The surface this binder covers is an exposed strand edge with a greasy patch beside it. The target is a DUF3467 domain-containing protein from Bacteria. One of its strands offers its backbone for pairing, and next to it sit a second strand and a loop carrying two neighbouring prolines. The binder is an 87-residue minibinder: helices that lie over the prolines, then a short strand and a tail that run along the exposed edge.

Every structure and every outcome here is computed: a model's opinion of the interface, not a bench measurement.

Target sequence: MQSNSQNQQIQIKTSDEKLKGEYSNIANIFHTKEEFVIDFMNVFPPTGTLNSRVIVSPGHFKRMVTAMQENLKKYEDQFGNLEAAAAPEHKSIGFEAKA

Starting binder sequence: SEEEEEIKRAWEEFLRVMDELERYVASGNSPKAKRKFIRIIDDFLEELDKLDSDSPMIKDMKEFLKLLRQMLNNNGTIVLPPGFYRQ

Backbone model:
């Protein structure tokens, strides 16, 4: 019998359902001393669904932030800068549609 | 009907509260904006409680506001796209 632990190969098990993923339009991020918590939600007010709660160590969270910034930079290098979501000051959604 | 008009007025106020949520997030989750938004939520929840309605819409509004209130109590950072509630 051969132990898989000796192979040192990492296998990630998943399902077709998980690979489809879930859209998230709202997130909430908070922490305790020991953990960061990321809640991914899909909200159509007044209702919504908590799609996933991800719990990571503070050190891992810090590395995730760095990786996210790097990937955002790659995206913007390829497709152009995204304008940061400023306050509704753009108002173009609601206020530039004047008569 | 009177009940339908009351629910409609509550929904319009709920949309104004969503505007305040966007304003709070746009402030960078500042402590001053947080306190103002908490007061707005608490005042509106009190108004909804006075209606004492069995309407699913009113119940859903209350539950969503309580969720927001909890996120603010836990010192969470909320991420949302502008206008998410106008769809």
């Amino acid at each position: 019998m051969q132990s898989n632990s000796q192979n040192q190969q990492i296998q990630i098990k998943t399902s077709d359902e998980k690979l489809k993923g879930e859209y998230s339009n709202i997130a909430n991020i908070f922490h305790t001393k020991e953990e960061f918590v990321i809640d991914f939600m899909n909200v159509f007010p007044p209702t919504g669904t908590l799609n996933s709660r991800v719990i990571v160590s503070p050190g891992h969270f810090k590395r995730m932030v760095t990786a996210m910034q790097e990937n955002l930079k790659k995206y913007e290098d390829q497709f152009g800068n995204l304008e940061a979501a400023a306050a509704p000051e753009h108002k173009s959604i609601g206020f530039e549609a004047k008569a | 009907s009177e009940e339908e008009e009351e629910i409609k007025r509550a929904w319009e106020e709920f949309l104004r509260v969503m505007d305040e949520l966007e304003r709070y997030v746009a402030s960078g989750n500042s402590p001053k904006a947080k306190r103002k938004f908490i007061r707005i939520i608490d005042d509106f929840l009190e108004e909804l409680d006075k209606l004492d309605s069995d309407s699913p819409m009113i119940k859903d509004m209350k539950e969503f506001l309580k969720l927001l209130r909890q996120m603010l109590n836990n010192n969470g950072t909320i991420v949302l796209p502008p206008g998410f509630y106008r769809q």

At the start, binder residues W11, F14, M57, D60, M61 and F64 cover the target's P45 and P46. Binder T77 and V79 pair through their backbones with the target's I29 and A27. M71 sits on the target's N28 and M41, L80 on its I26, and the tail residues P81, F84 and Y85 finish the contact. All edits below are to the binder, and each mutant is compared with the reference, the best design so far.

## Y85P

Would swapping the tail tyrosine for proline, Y85P, be likely to hurt the interaction with the target? No, it is predicted to help, and this mutant becomes the reference. Y85 lies against the target's P45, while P85 makes no steady contact with the target at all. The contacts therefore don't explain the gain.

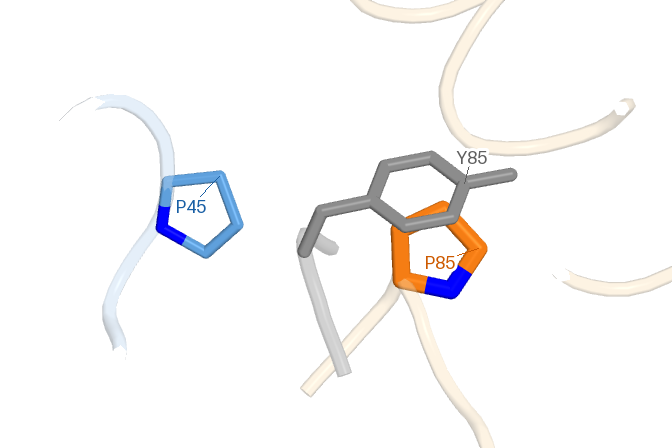
Y85P beside the target's P45, with the old side chain in gray, the new one in orange and the target in blue. In every panel, a dashed line is a polar contact in that particular model; some don't hold up in repeat predictions, and the text doesn't count them.

## K8A/F64L/N74R

True or false: with K8A/F64L/N74R, the binder no longer binds as well as the reference? True, it is predicted to bind less well, so the reference stays. Position 8 touches nothing before or after. L64 keeps the target's V43 and P46 but loses P45, which W11 now covers. R74 packs on the target's F30, where N74 only grazed it, but it also sits near the target's R53. Two positive charges so close may cost something, though the three replacements can't be separated.

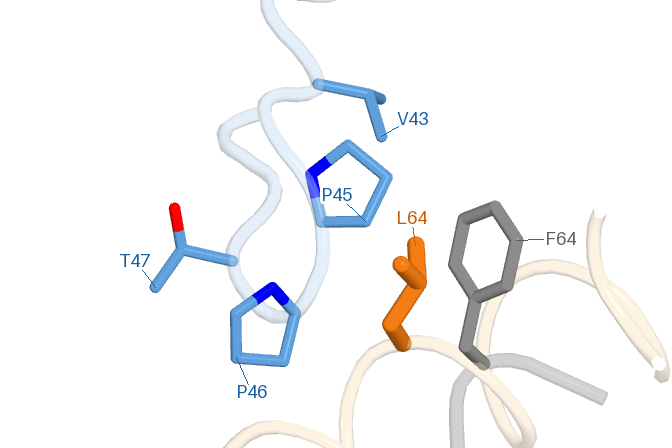
F64L near the target's V43, P45, P46 and T47.

## F64L/N74R/R86F

Does F64L/N74R/R86F weaken or strengthen the binder's grip on the target? It weakens it, by the prediction, and the reference is kept. Yet L64 still reaches the target's V43, P45 and P46, just as F64 did, and R74 packs on F30 more firmly than N74. Position 86 has no steady contact either way. Nothing in these contacts accounts for the drop.

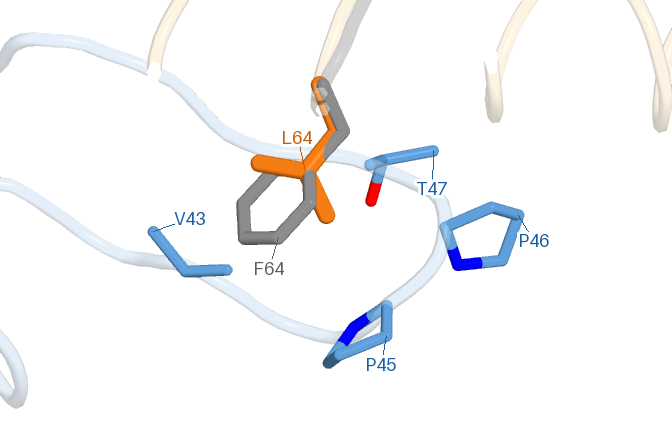
F64L near the target's V43, P45, P46 and T47, with the old binder laid onto the new pose.

## M71T/G76H/I78V

Hey, M71T/G76H/I78V: good idea or bad idea for binding? Bad idea; predicted binding drops a long way, and the reference stands. M71 packs on the target's N28 and M41, and T71 reaches neither. H76 gains a hydrogen bond to N28 and packs on N28 and F30, while V78 brushes the strand as lightly as I78 did. The pose shifts, and T77 loses its backbone hydrogen bond to N28. Threonine is shorter and more polar than methionine, so the lost helix contact may matter, but the three edits came together.

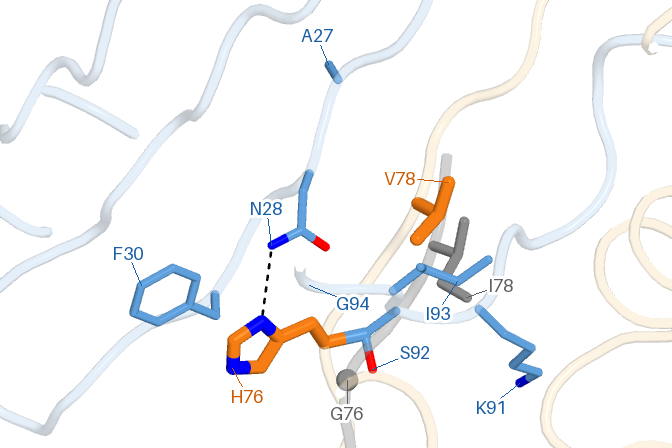
G76H and I78V near the target's A27, N28, F30, K91, S92, I93 and G94, with the old binder laid onto the new pose.

## F14Y/F64Y/L80E

Is F14Y/F64Y/L80E likely to hurt the interaction? Yes, the prediction is a large loss, and the reference is unchanged. In the reference, F14 covers the target's P45 and P46, F64 covers those and V43, and L80 sits on I26. The mutant's placement is too uncertain to read any of the new contacts. Two hydroxyls and a negative charge entering greasy contacts could plausibly be the trouble, with no way to say which counts most.

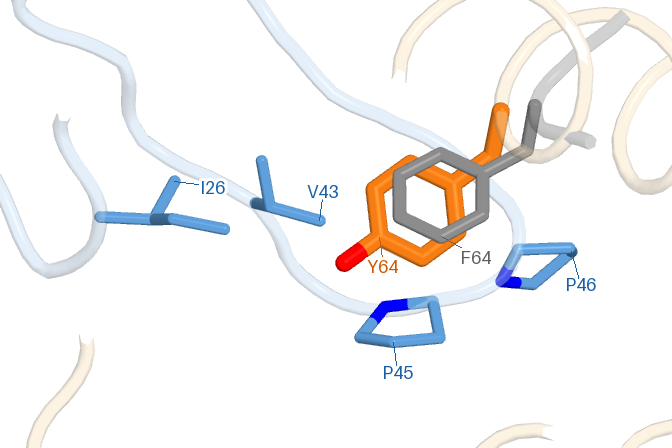
F64Y near the target's I26, V43, P45 and P46.

## M61W

True or false: with M61W alone, the binder no longer binds as well as the reference? True, and the predicted loss is large; the reference carries on. Here the contact list looks identical, since M61 packs on the target's P46 and so does W61. Tryptophan is much bulkier than methionine, so crowding between helix 3 and the proline is a reasonable guess, but the contacts alone don't show it.

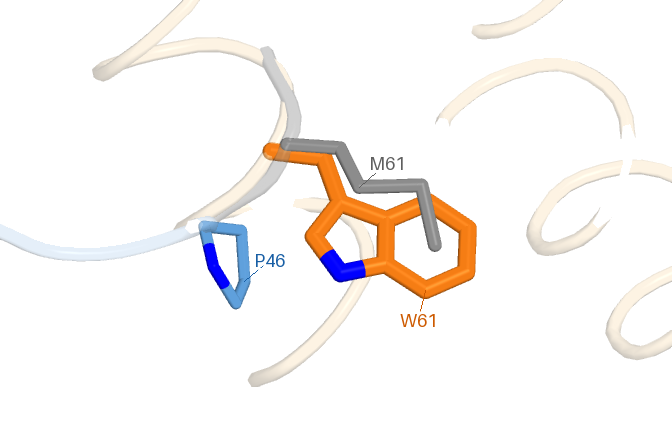
M61W beside the target's P46, with the old binder laid onto the new pose.

## N29Q/F64L/P81A

Does N29Q/F64L/P81A weaken or strengthen the grip? It strengthens it, by the prediction, and all three replacements join the reference. Q29, like N29, has no steady contact. L64 packs on the target's V43 and P46 but gives up P45. A81 still packs on N25 and adds a pair of backbone hydrogen bonding partners there, which proline, lacking a backbone NH, is poorly suited to provide. The pose shifts: W11 gains P45, M71 gains I26 and N74 gains F30, while M18 and F84 let go of P45 and V79 no longer packs on A27. The credit belongs to the set.

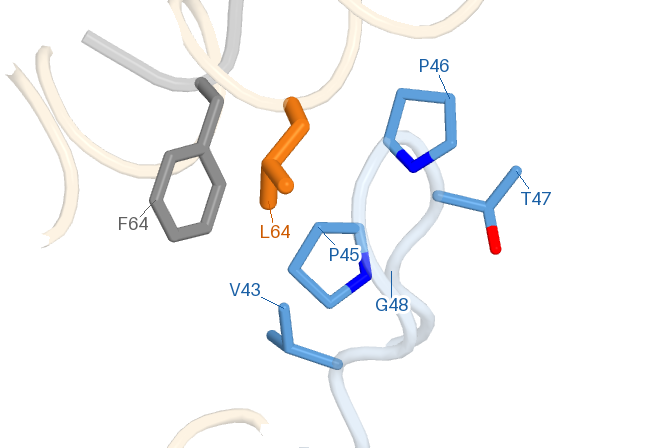
F64L near the target's V43, P45, P46, T47 and G48.

## F14V/N74Q/F84I

Hey, F14V/N74Q/F84I: good or bad for binding? Neither, really; predicted binding holds steady, and the reference stays. V14 only grazes the target's P45, where F14 covered P45 and P46. Q74 still packs on F30, and I84 keeps N25 and I26 but drops V43. Elsewhere, M18 picks up V43 and P45 and M57 picks up P46, while M71 and I78 lose I26 and N75 loses a hydrogen bond to H31. The gains and losses may simply offset each other.

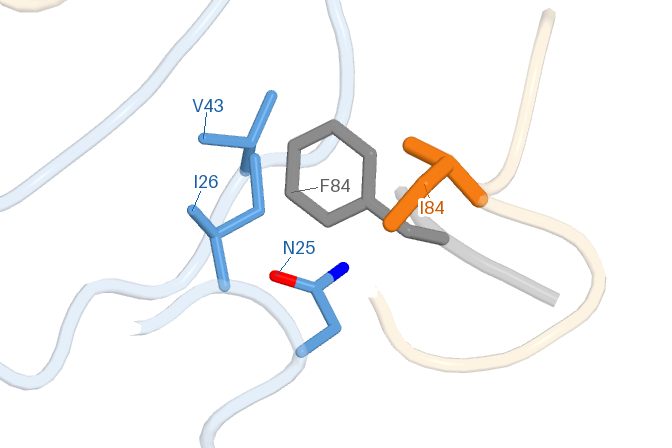
F84I near the target's N25, I26 and V43.

## T77I/F84M/R86A

Is T77I/F84M/R86A likely to hurt the interaction? Yes, it is predicted to bind less well, and the reference is kept. The edited positions hardly change: I77 keeps its backbone hydrogen bonds to the target's N28 and I29, M84 still covers N25, I26 and V43, and position 86 remains idle. The losses are next door, where N75 drops H31, I78 drops I26 and P85 drops P45, against one new hydrogen bond from N74 to N28. Those losses fit the result, but don't say which replacement caused it.

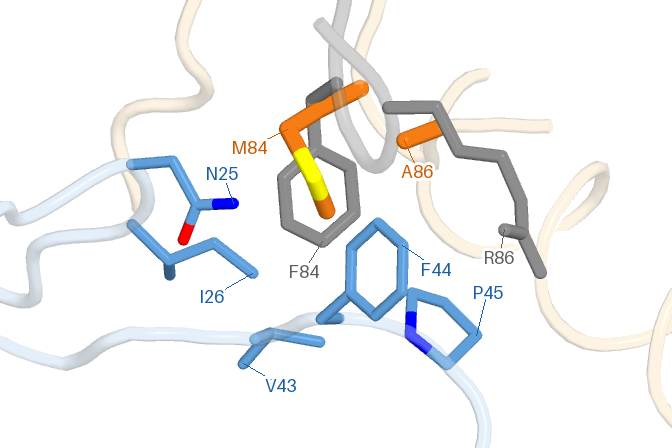
F84M and R86A near the target's N25, I26, V43, F44 and P45.

## L64K/V79E/F84A

True or false: L64K/V79E/F84A leaves the binder holding the target less well than the reference? True, with a large predicted loss, so the reference remains. K64 still packs on the target's V43 and its side chain hydrogen bonds to the backbone of T47, but it leaves P46. E79 keeps the backbone pairing with A27. A84 loses N25, I26 and V43 altogether. The pose shifts, with M18, L21 and L80 moving onto F44 as W11, F14 and D60 leave P46. Alanine is probably too small to replace phenylalanine's contacts, though it shares the blame with two charged newcomers.

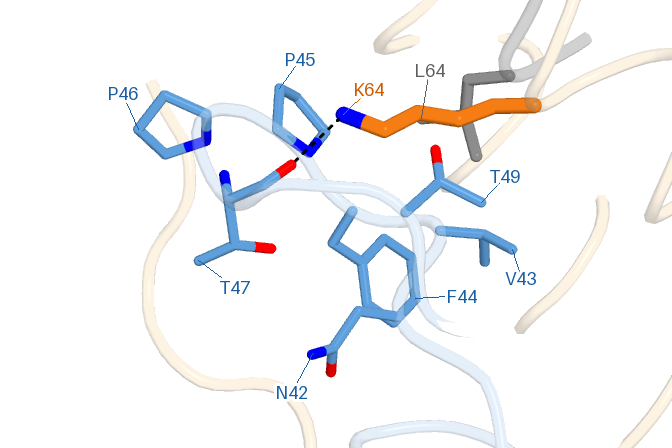
L64K near the target's N42, V43, F44, P45, P46, T47 and T49.

## N74R

Does N74R, now on its own, weaken or strengthen the grip? Neither; the predicted grip is essentially unchanged, and the reference stays. Both N74 and R74 pack on the target's F30. Arginine again comes close to the target's R53, and N75 loses its hydrogen bond to H31. Any penalty from the like charges appears too small to show here.

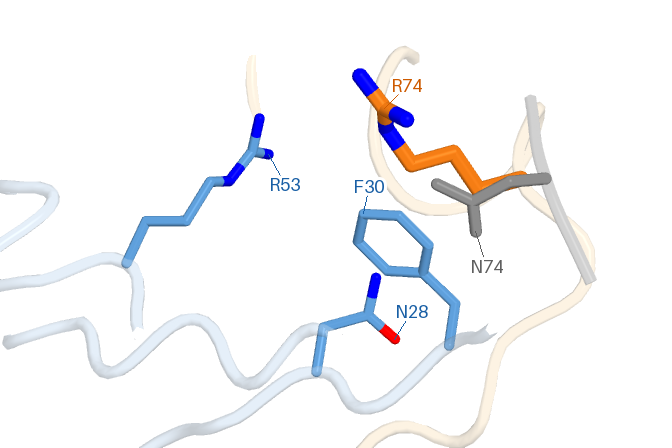
N74R near the target's N28, F30 and R53.

## V79D/L80A/P85I

Hey, V79D/L80A/P85I: good idea or bad idea? Bad idea; predicted binding drops, and the reference holds. D79 keeps the backbone pairing with the target's A27. A80 barely reaches N25 and I26, where L80 packed on I26, and I85 only grazes P45. M71 and I78 also leave I26, and T77 loses its backbone hydrogen bond to N28. Alanine's small size may leave I26 poorly covered, but the edits aren't separated.

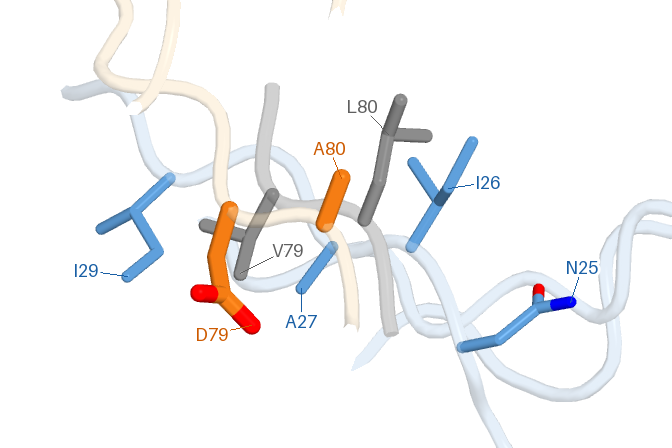
V79D and L80A near the target's N25, I26, A27 and I29.

## W11M/F14L/M57T

Is W11M/F14L/M57T likely to hurt the interaction? No, it is predicted to help, and the three replacements enter the reference. M11 and L14 pack on the target's P45 and P46 just as W11 and F14 did, and T57 packs on P46, which M57 barely met. L15 and M18 now reach P45 and L64 reaches T47, while N75 loses H31. Smaller, non-aromatic side chains may let the neighbours come closer to the prolines. The three edits share the credit.

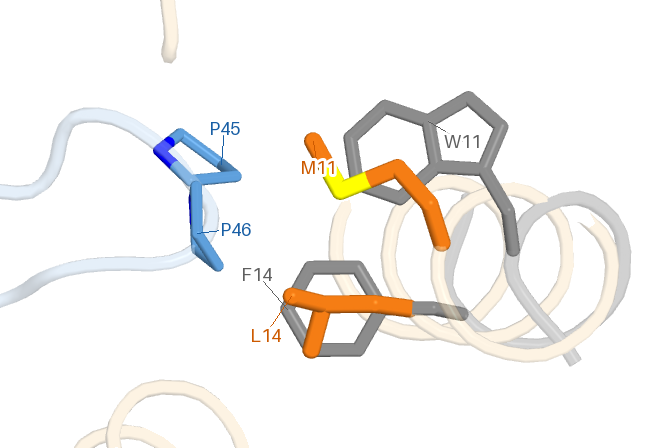
W11M and F14L over the target's P45 and P46.

## L64Y/L67I/Q87E

True or false: with L64Y/L67I/Q87E, the binder binds less well than the reference? True, and by a wide predicted margin; the reference is retained. L64 covers the target's V43, P45, P46 and T47, but Y64 keeps only V43. L67 packs on M41, G48 and T49, and I67 on nothing steadily. E87 just brushes F44. N75 gains hydrogen bonds to H31, but M11 leaves P45, D60 leaves P46 and N74 loses N28. Tyrosine's extra bulk and polarity may suit this greasy spot poorly, though L67I could matter as much.

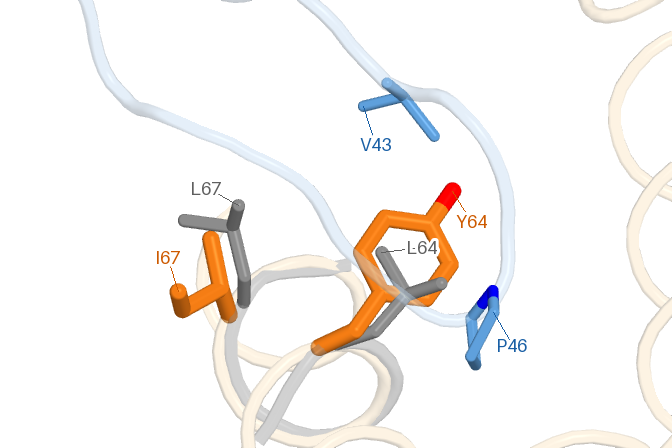
L64Y and L67I near the target's V43 and P46, with the old binder laid onto the new pose.

## L14M

Does L14M weaken or strengthen the grip? Neither; predicted binding is about the same, and the reference stays. L14 packs on the target's P45 and P46, whereas M14 barely grazes P45. Both side chains are greasy and similar in size, and neighbouring residues still cover the prolines, which may be why the change is tolerated.

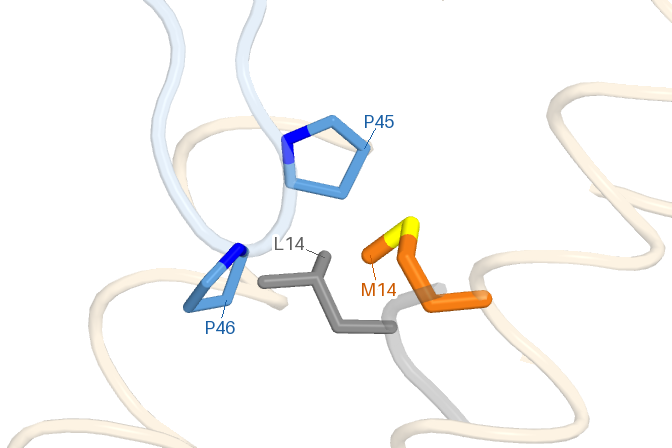
L14M near the target's P45 and P46.

## A81L

Hey, A81L: good idea or bad idea? Bad idea; predicted binding falls sharply, and the reference is kept. Oddly, L81 makes more contacts, packing on the target's S24, N25, I26 and F40 and keeping A81's backbone pairing with N25. G83 and P85 gain contacts too, while L67 loses T49, N74 loses its hydrogen bond to N28 and I78 loses N28. Leucine's extra size may disturb the fit around it, but the contacts don't settle the matter.

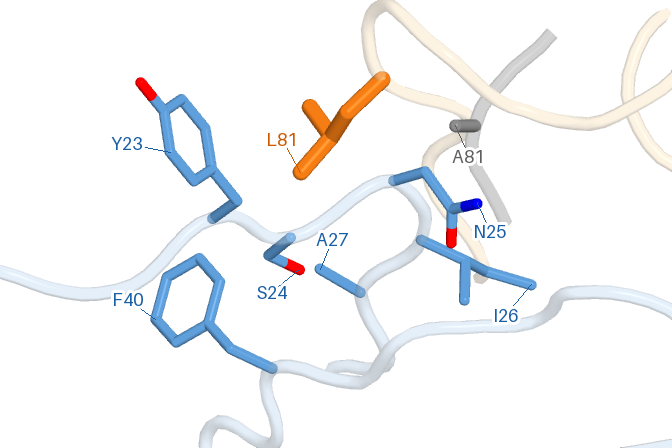
A81L near the target's Y23, S24, N25, I26, A27 and F40.

## The best design and what this target wants

The best design is the reference that came out of W11M/F14L/M57T. It also carries Y85P, N29Q, F64L and P81A, and its predicted binding is far better than the starting design's.

Final binder sequence: SEEEEEIKRAMEELLRVMDELERYVASGQSPKAKRKFIRIIDDFLEELDKLDSDSPTIKDMKELLKLLRQMLNNNGTIVLAPGFPRQ

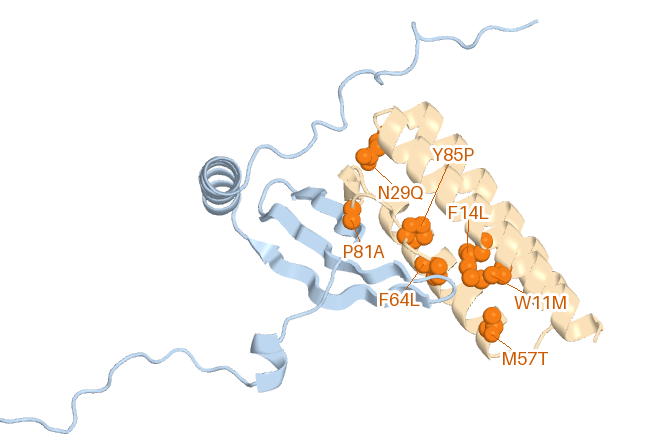
The whole final complex, with the target in pale blue, the binder in pale orange and the side chains that differ from the start as orange spheres.

This target wants two things at once: a greasy helical face over its P45 and P46, and a strand that pairs with its exposed edge from N25 to I29.

On the helices, the predictions favor medium-sized, greasy side chains. Position 14 is forgiving: leucine and methionine score alike, and valine is tolerated in company. Methionine at 11 and threonine at 57 work as part of a winning set. Position 61 gives the clearest warning, because tryptophan alone is costly there. At 64, leucine appears in both losing and winning sets, so it is acceptable rather than proven better than phenylalanine; lysine and tyrosine appear only in losing ones. Keeping leucine at 67 and methionine at 71 is prudent, though their replacements were never tried alone.

Along the strand, the backbone pairing of 77 and 79 is worth preserving, but it isn't enough: mutants that keep it can still lose. Leucine at 80 covers the target's I26, and both glutamate and alanine there came with losses. Position 81 should stay small, since leucine alone is predicted to be very harmful despite its added contacts. At 84, a large greasy side chain is the safer choice; isoleucine was tolerated in company, while alanine sat in a heavy loser.

At the edges, proline at 85 is favored over tyrosine, and position 74 accepts asparagine or arginine about equally. Above all, the predictions favor fit over contact count: avoid extra bulk at 61 and 81, and be wary of putting charge or polarity into the greasy patch.